The target was a DsrE family protein.

Target sequence: MGTKVLVVLSTGEKQKALTGLLYASNAMKNKWLEEVKVVFFGPFESLLAEDEEVQNWTGQLAEFQTPVACKFVSDNGGVSEKLSELGIEVEYVGQMVSDYINDGYVPMVF

Starting antibody Fv, numbered sequentially along each chain: VH: QVQLVQSGAEVKKPGASVKVSCKAFGYTFTDHFMHWVRQAPGQGLEWVGWIRPKNGVARYAQKFQGRVTMTRDTSISTAYMELSRLRSDDTAVYYCARLVIKGGWKFDSWGQGTMVTVSS VL: DIQMTQSPSSVSASVGDRVTIACQASQYIFDKLNWYQQRPGKAPQLLIYKATNLQSGVPSRFSGSGSGTDFTLTINSLQPEDFATYYCQQINLTRATFGGGTKLEIK

This is the structural model for those sequences.
């Protein structure tokens, strides 16, 4: 009935990250979109591991859907265990992201 | 229907170890953290730690660091908590509890509890 | 570390009474507070989550309110089966802290 969106959080810039978390959470809570999938990528993974406010907003997002962080990035940043402690799935995501896009999900990158 | 079934009561001497089991039914064991909470007689609830069954990672309250080990066997959907170098003040009922995140972070299911008595 | 302070530690009340139990967090915790009921000799059971949401199967006479640091559990028409100890719990991601408990005795 509406649009399916893939939200990719990749930025290391805190205010941009919080904007993406807020949007994804509200879109799921208020059913603004037919479906939302959330993937964590790039510098966002280190930001998430270190910043309590980003962690808190991610915890609220997890109430709607378990986010998935890229294992390659989290291993290189040394944060895979920390992300797992937050309830985040840590997996290789290249195929997953591509499958969503091939299924017609509109990517929104923050 | 979710159910957590714990092993039976234990009586131990000071200095010994105890290993309590918690078998999960009615849900995908690897999808949820398992927490351990204890309660000394007449006292409140005290958080011990958690294990993530998917990967075996565990974290413990500072009070228990060095004495507690949490493990799991995913083939039989069972979590374990082992407490070593027991003291009389470790006498308590030990509960496992499932953490649910969707809809809000909460312990929605608890085991029946395992009484561990440490006496000289 | 976040500390949870419950008051009172015990309360005596009659069937039909309205009872309130308070819980205070040492830091701002938004709505990340749960309430559990523990009957004598039994495991705790989830009553309320996220400060105000009733868990499925919980009677509507139970309600939760508050946000930030000050939270309240209310029982609006006390029944004999409500004799139990009540615990608040803050939960910050996977880290959880319980209040000291409030024992409710029915006269």
């Amino acid at each position: 009935m509406g649009t399916k969106v893939l939200v990719v959080l990749s930025t290391g810039e805190k205010q941009k990250a919080l904007t993406g978390l807020l949007y994804a959470s509200n879109a799921m809570k208020n059913k603004w979109l037919e479906e939302v999938k959330v993937v964590f990528f790039g510098p966002f993974e280190s930001l998430l591991a270190e910043d309590e406010e980003v962690q808190n907003w991610t915890g609220q997002l997890a109430e709607f859907q378990t986010p998935v962080a890229c294992k390659f990035v989290s291993d290189n940043g040394g944060v895979s265990e920390k992300l797992s402690e937050l309830g985040i799935e840590v997996e290789y995501v290249g195929q997953m992201v591509s499958d969503y896009i091939n299924d017609g999900y509109v990517p929104m990158v923050f | 229907q979710v159910q957590l079934v714990q092993s039976g009561a234990e009586v131990k001497k000071p200095g010994a170890s105890v290993k309590v089991s918690c078998k999960a039914f009615g849900y995908t064991f690897t999808d949820h953290f398992m927490h351990w909470v204890r309660q000394a007689p007449g006292q409140g609830l005290e958080w011990v730690g958690w294990i993530r069954p998917k990967n075996g990672v565990a974290r413990y309250a500072q009070k228990f660091q060095g004495r507690v080990t949490m493990t799991r066997d995913t083939s039989i959907s069972t979590a374990y908590m082992e407490l070593s170098r027991l003291r009389s003040d470790d006498t308590a009922v030990y509960y496992c509890a499932r953490l649910v995140i969707k809809g809000g972070w909460k312990f929605d299911s608890w085991g029946q509890g395992t009484m561990v008595t440490v006496s000289s | 570390d976040i500390q949870m302070t419950q008051s009172p530690s015990s309360v005596s009340a009659s069937v039909g009474d309205r009872v309130t139990i308070a819980c205070q967090a040492s830091q701002y915790i938004f709505d990340k507070l749960n309430w559990y009921q523990q009957r004598p000799g039994k495991a705790p059971q989830l009553l309320i989550y996220k400060a105000t949401n009733l868990q499925s199967g919980v009677p509507s006479r139970f309600s939760g309110s508050g946000s930030g640091t000050d939270f309240t559990l209310t029982i609006n028409s006390l029944q004999p089966e409500d004799f139990a100890t009540y615990y608040c719990q803050q939960i910050n991601l996977t880290r959880a802290t319980f209040g000291g408990g409030t024992k409710l005795e029915i006269k």

Every structure here, and every judgment of whether a mutation raised, lowered or preserved binding, was computed rather than measured.

The first candidate carried light-chain K32F, and the predicted verdict was a badly impaired binder. The lysine, in CDR-L1, had only grazed target N56 and Q60, yet with phenylalanine the antibody could not be placed reliably on the target. A nonpolar ring may suit those polar neighbours poorly, though such faint contacts hardly explain so large a loss.

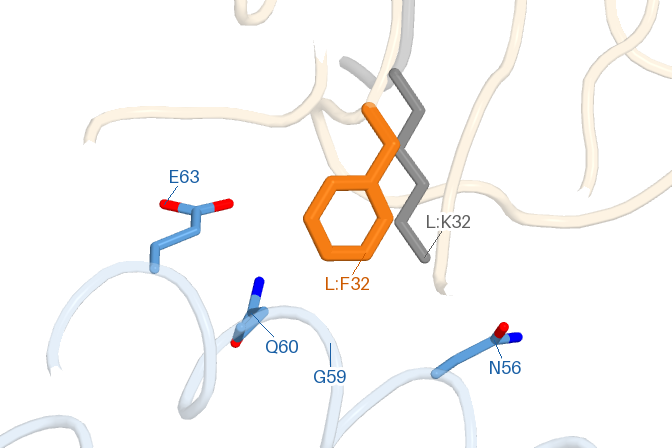
Light-chain K32F near target N56, G59, Q60 and E63, with the old side chain in gray, the new one in orange and target residues in blue. These views use one predicted model apiece and draw its polar contacts as dashes; the text goes by what most predictions agree on, which may be fewer bonds.

Predicted affinity after heavy-chain R52N stood far below that of the incumbent, the best design so far, which was still the starting antibody. This CDR-H2 arginine had hydrogen-bonded to the backbone of target S84 and I88, rested against G87 and formed a salt bridge with E89. Asparagine, neutral and much shorter, probably could not span those partners, and no dependable complex emerged.

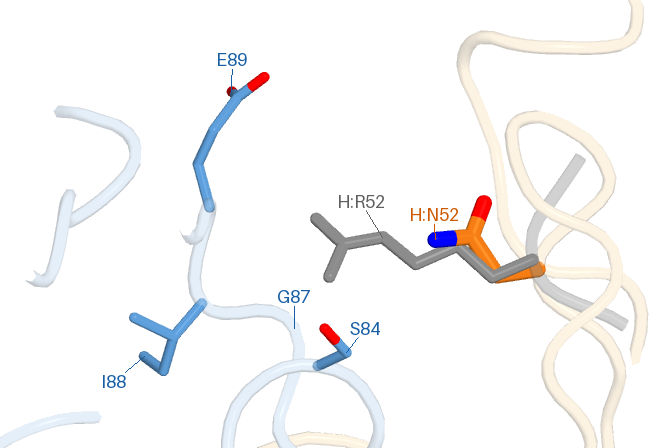
Heavy-chain R52N beside target S84, G87, I88 and E89.

With heavy-chain I101Y included, the antibody was expected to underperform the incumbent by a wide margin. The CDR-H3 isoleucine had sat against A62 on a target helix, a simple meeting of nonpolar side chains. The tyrosine version had no convincing binding mode, perhaps because its long, flat ring did not fit there.

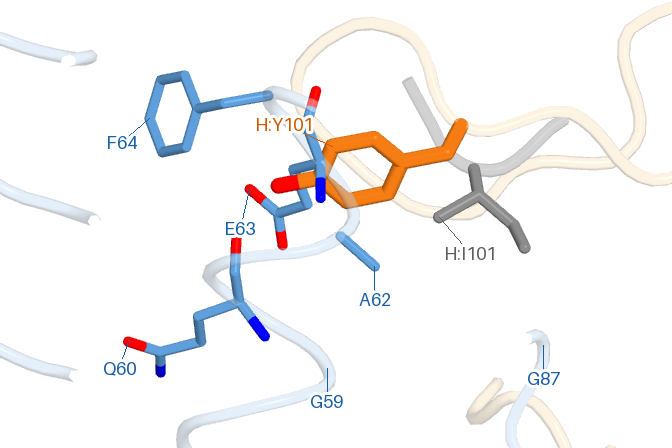
Heavy-chain I101Y laid onto the earlier design's pose, near target G59, A62, E63 and F64.

Light-chain T94L was predicted to be highly detrimental to binding. The threonine, in CDR-L3, had made a hydrogen bond to the backbone of target E85. Leucine removed the hydroxyl and added bulk, either of which might explain why this candidate's position on the target became uncertain.

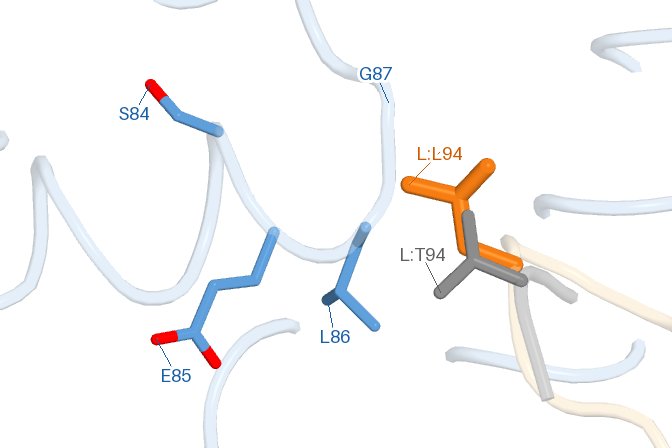
Light-chain T94L alongside target S84, E85, L86 and G87.

The sequence containing heavy-chain F33H was modelled as binding more loosely. The CDR-H1 phenylalanine had lain against target G87, a loop residue whose lack of a side chain lets a ring approach the backbone. Histidine is smaller and more polar, so it may have covered that surface less well, but the structure was too uncertain to tell.

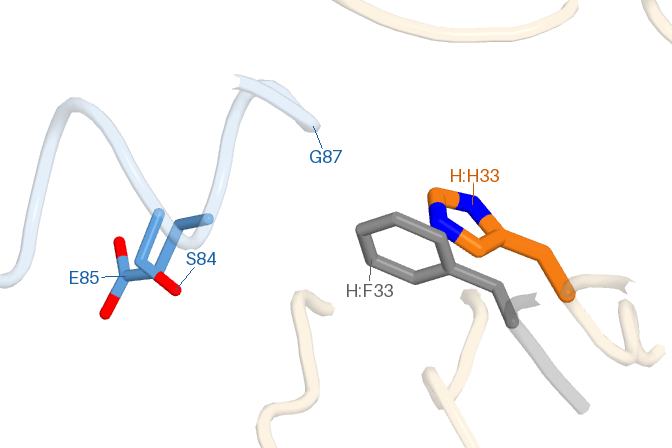
Heavy-chain F33H with target S84, E85 and G87.

For heavy-chain V57Y, the computed verdict was an improved binder. Valine at this CDR-H2 position had scarcely reached target E81, whereas tyrosine lay against both E81 and S84. The larger side chain apparently closed a gap to the target helix, and its hydroxyl makes it a reasonable neighbour for polar residues. This candidate became the incumbent.

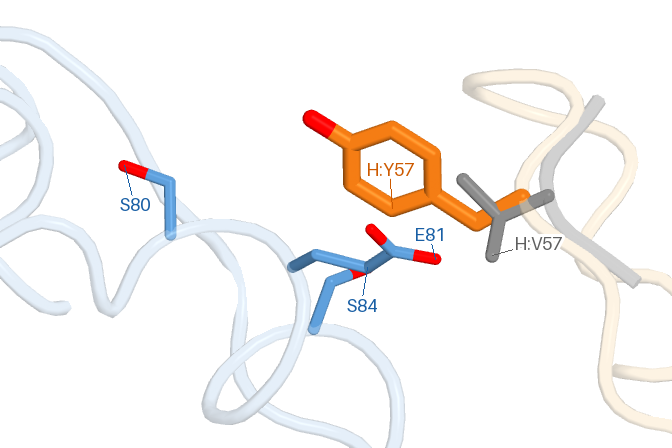
Heavy-chain V57Y next to target S80, E81 and S84.

After heavy-chain N55Y was added, predicted affinity rose above the new incumbent's. The asparagine, also in CDR-H2, had hydrogen-bonded to target S84. Tyrosine instead leaned on S84 and reached the backbone of target V90 with a hydrogen bond, while neighbouring heavy-chain K54 gained a salt bridge with target E91. Linking the target's helix and strand with one side chain seemed to outweigh the lost bond. The incumbent now carried heavy-chain N55Y+V57Y.

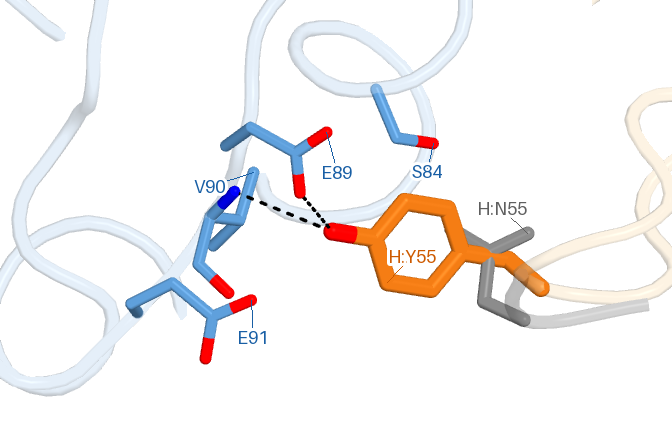
Heavy-chain N55Y among target S84, E89, V90 and E91.

With heavy-chain Y57K in place, the antibody was expected to bind far more weakly than the incumbent. Tyrosine had covered target E81 and S84, but lysine merely brushed E81, despite their opposite charges. Heavy-chain R59 also lost its salt bridge to that glutamate, and light-chain D31 came close to the like-charged target E63. A new salt bridge from light-chain K32 to target E63, and contact between light-chain L93 and target L86, evidently did not compensate. The tyrosine stayed.

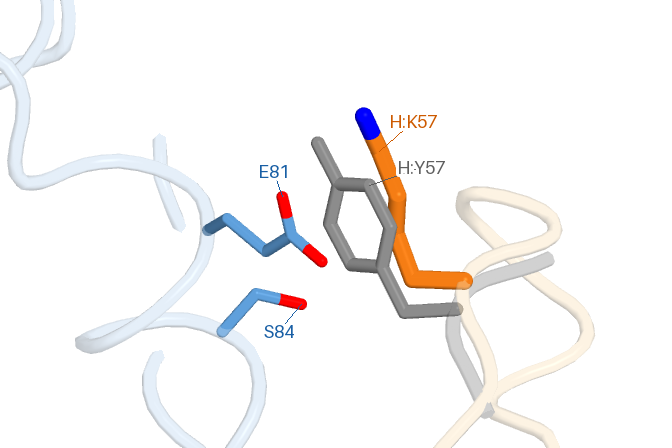
Heavy-chain Y57K beside target E81 and S84.

Light-chain L93I was computed to be detrimental to binding. In the incumbent, this CDR-L3 leucine made only glancing contact with target Q55, N56, G59 and L86, while isoleucine settled more firmly against L86. The contacts did not explain the decline, and leucine was kept.

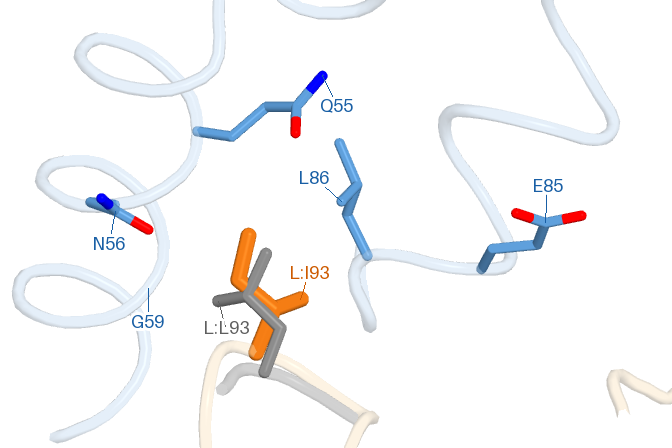
Light-chain L93I near target Q55, N56, G59 and L86.

The candidate containing heavy-chain F33Y was predicted to hold the target less tightly. Phenylalanine had rested on target E85 and G87. Tyrosine kept the G87 contact and added hydrogen bonds to the backbone of target S84 and G87, but it no longer pressed on E85, and heavy-chain R52 lost its own contact with target G87. Making room for the hydroxyl may have cost more in fit than the new bonds returned.

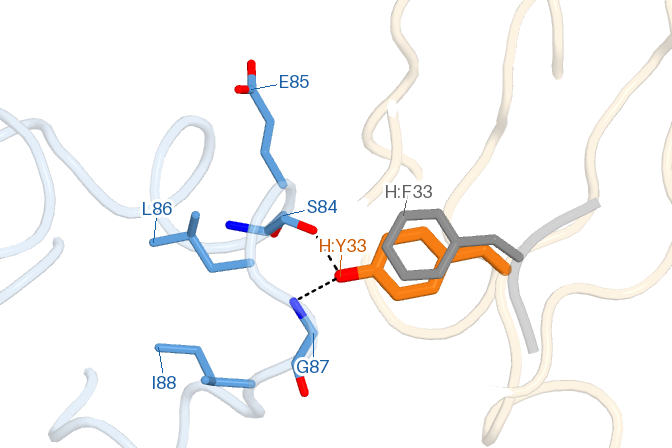
Heavy-chain F33Y beside the target stretch from S84 to I88.

The computed verdict on heavy-chain W105I was a severely weakened binder. This CDR-H3 tryptophan had lain across target G59 and E63 and hydrogen-bonded to the G59 backbone. Isoleucine offers neither the broad ring nor a side-chain hydrogen-bond donor, a plausible reason why no trustworthy arrangement of the complex was found.

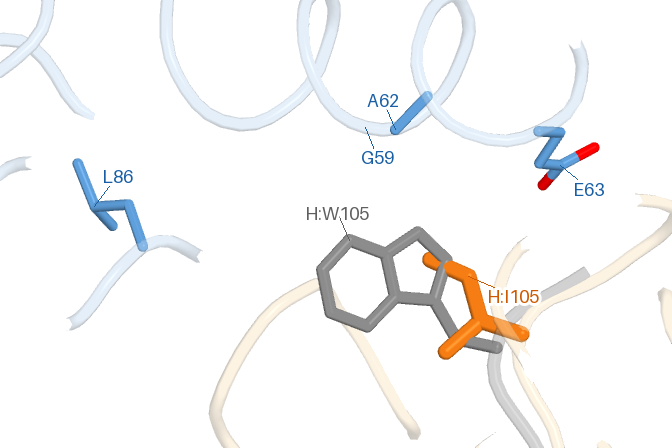
Heavy-chain W105I with target G59, A62, E63 and L86.

When heavy-chain R52N was tried on the incumbent carrying both new tyrosines, predicted affinity fell steeply. Here the arginine lacked its earlier salt bridge with target E89, but it still touched G87 and bonded to the backbone of S84 and I88. Asparagine again left the binding mode unresolved, suggesting that arginine's value went beyond charge pairing and that the added tyrosines could not stand in for it.

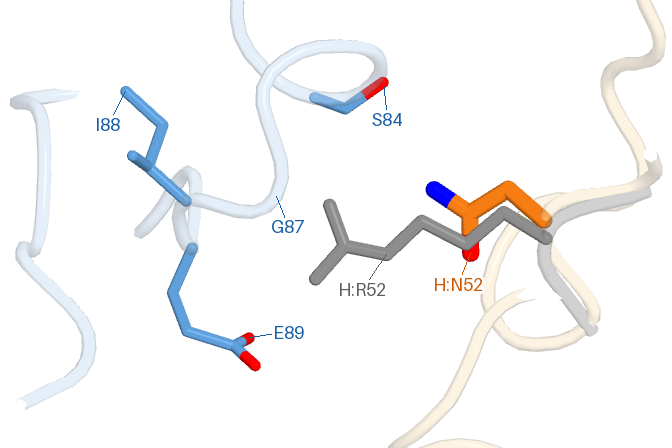
Heavy-chain R52N superimposed on the earlier design's pose, with target S84, G87, I88 and E89.

As long as it carried heavy-chain R52H, the antibody was expected to trail far behind the incumbent. Histidine can form hydrogen bonds, but it gave no reliable complex either. Like asparagine, it probably lacked the reach and the multiple donors that let arginine engage the backbone on both sides of target G87.

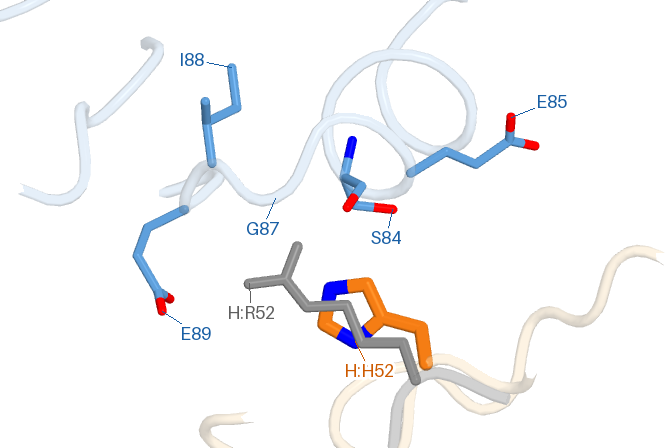
Heavy-chain R52H overlaid on the earlier design's pose, near target S84, G87, I88 and E89.

Light-chain T52S was predicted to be roughly neutral for binding. Neither threonine nor serine at this CDR-L2 position kept up any contact with the target, so removing a methyl group presumably had little to disturb. The incumbent retained its threonine.

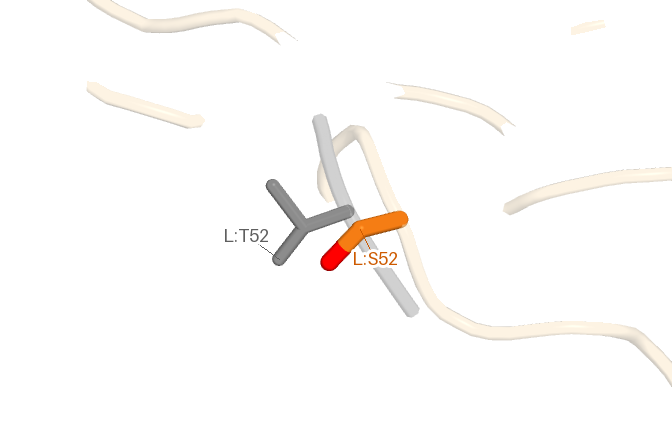
Light-chain T52S, with no target residue close enough to be drawn.

The sequence with heavy-chain F33N was modelled as binding much more loosely. Where phenylalanine had covered target E85 and G87, asparagine found no lasting partner, and the antibody shifted on the target. Heavy-chain R52 lost its hydrogen bond to target I88, heavy-chain K54 its salt bridge with target E91, and heavy-chain Y55 its contact with target S84.

Heavy-chain Y57 did gain contact with target E85, but like charges also drew together: heavy-chain R59 with target K82, and light-chain D1 with target E52. Taken with the histidine and tyrosine results, this suggested that a plain nonpolar ring at heavy-chain position 33 helped seat the surrounding interface.

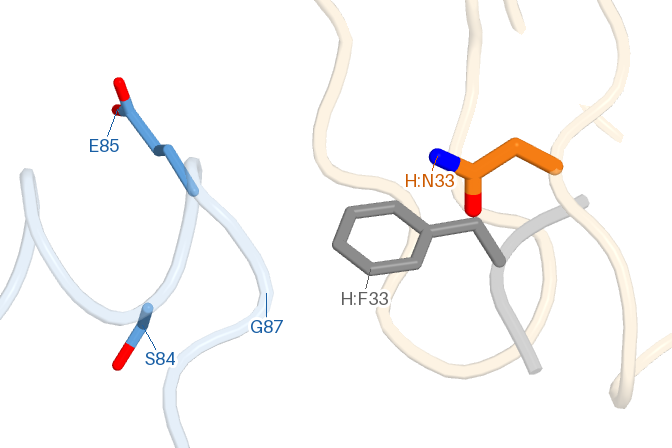
Heavy-chain F33N next to target S84, E85 and G87.

For heavy-chain I101L, the prediction was a greatly impaired binder. Isoleucine had fitted against target A62, and leucine, with the same atoms branched differently, left the antibody without a well-defined placement. Since tyrosine had also fared badly, the position seemed to depend on isoleucine's particular shape, although that contact alone did not account for the size of the drop.

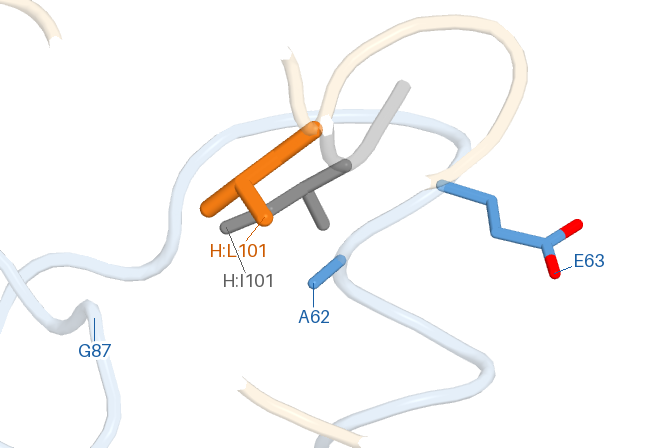
Heavy-chain I101L near target A62, E63 and G87.

Computed affinity after heavy-chain Y55S stood below the incumbent's. Serine only skimmed target S84, giving up both the ring's close contact there and the hydrogen bond to the backbone of target V90. Like the original asparagine, it was polar but apparently too short to connect the two sites, so the tyrosine remained.

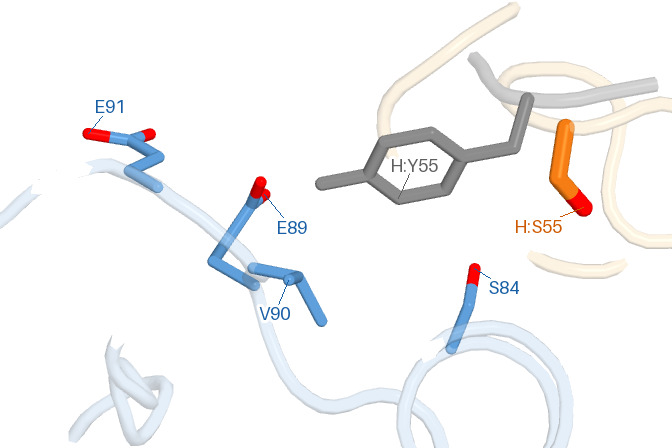
Heavy-chain Y55S among target S84, E89, V90 and E91.

The best design overall was heavy-chain N55Y+V57Y, with the light chain unchanged. It was predicted to bind far better than the starting antibody, although confidence in its modelled interface was only moderate.

Final sequence: VH: QVQLVQSGAEVKKPGASVKVSCKAFGYTFTDHFMHWVRQAPGQGLEWVGWIRPKYGYARYAQKFQGRVTMTRDTSISTAYMELSRLRSDDTAVYYCARLVIKGGWKFDSWGQGTMVTVSS VL: DIQMTQSPSSVSASVGDRVTIACQASQYIFDKLNWYQQRPGKAPQLLIYKATNLQSGVPSRFSGSGSGTDFTLTINSLQPEDFATYYCQQINLTRATFGGGTKLEIK

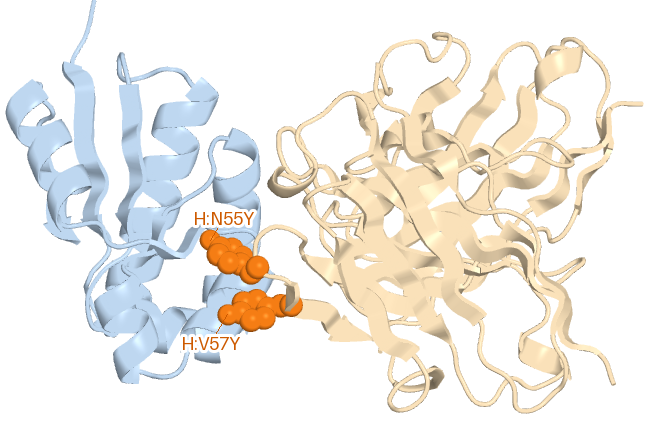
The whole final complex, with the target in pale blue, the antibody in pale orange and the side chains of heavy-chain N55Y+V57Y as orange spheres.

The predictions favored a binder that fitted closely around the target's G87 loop and the helix leading into it. That meant a nonpolar aromatic ring at heavy-chain F33 and a long hydrogen-bond donor at heavy-chain R52, with heavy-chain W50, which was never varied, resting on target E85. On the other contacted helix, they favored the branched shape of heavy-chain I101 against target A62, and the broad, hydrogen-bonding ring of heavy-chain W105 over target G59 and E63. The gains came in CDR-H2, where tyrosines at heavy-chain positions 55 and 57 extended coverage to target E81, S84 and the backbone of V90.

Positive side chains met the target's glutamates in the final model: heavy-chain K54 paired with target E89 and E91, heavy-chain R59 with target E81 and E85, and light-chain K50 with target E63. Heavy-chain G103 added a backbone-to-backbone hydrogen bond with target E63. None of these antibody residues was mutated, so their individual worth remained untested. The predictions also favored keeping light-chain K32, which hydrogen-bonded to target N56 in the final model, along with light-chain L93 and T94, though each faced only one alternative.

They weighed against shrinking the large contact residues, swapping the polar light-chain K32 or T94 for a bulky nonpolar side chain, and trading a well-placed ring for a positive charge simply because a glutamate was near. Even an extra hydroxyl or a relocated branch lowered predicted binding at the positions tried. What they rewarded was leaving the existing anchors intact and replacing short side chains beside them with tyrosines that reached more of the target.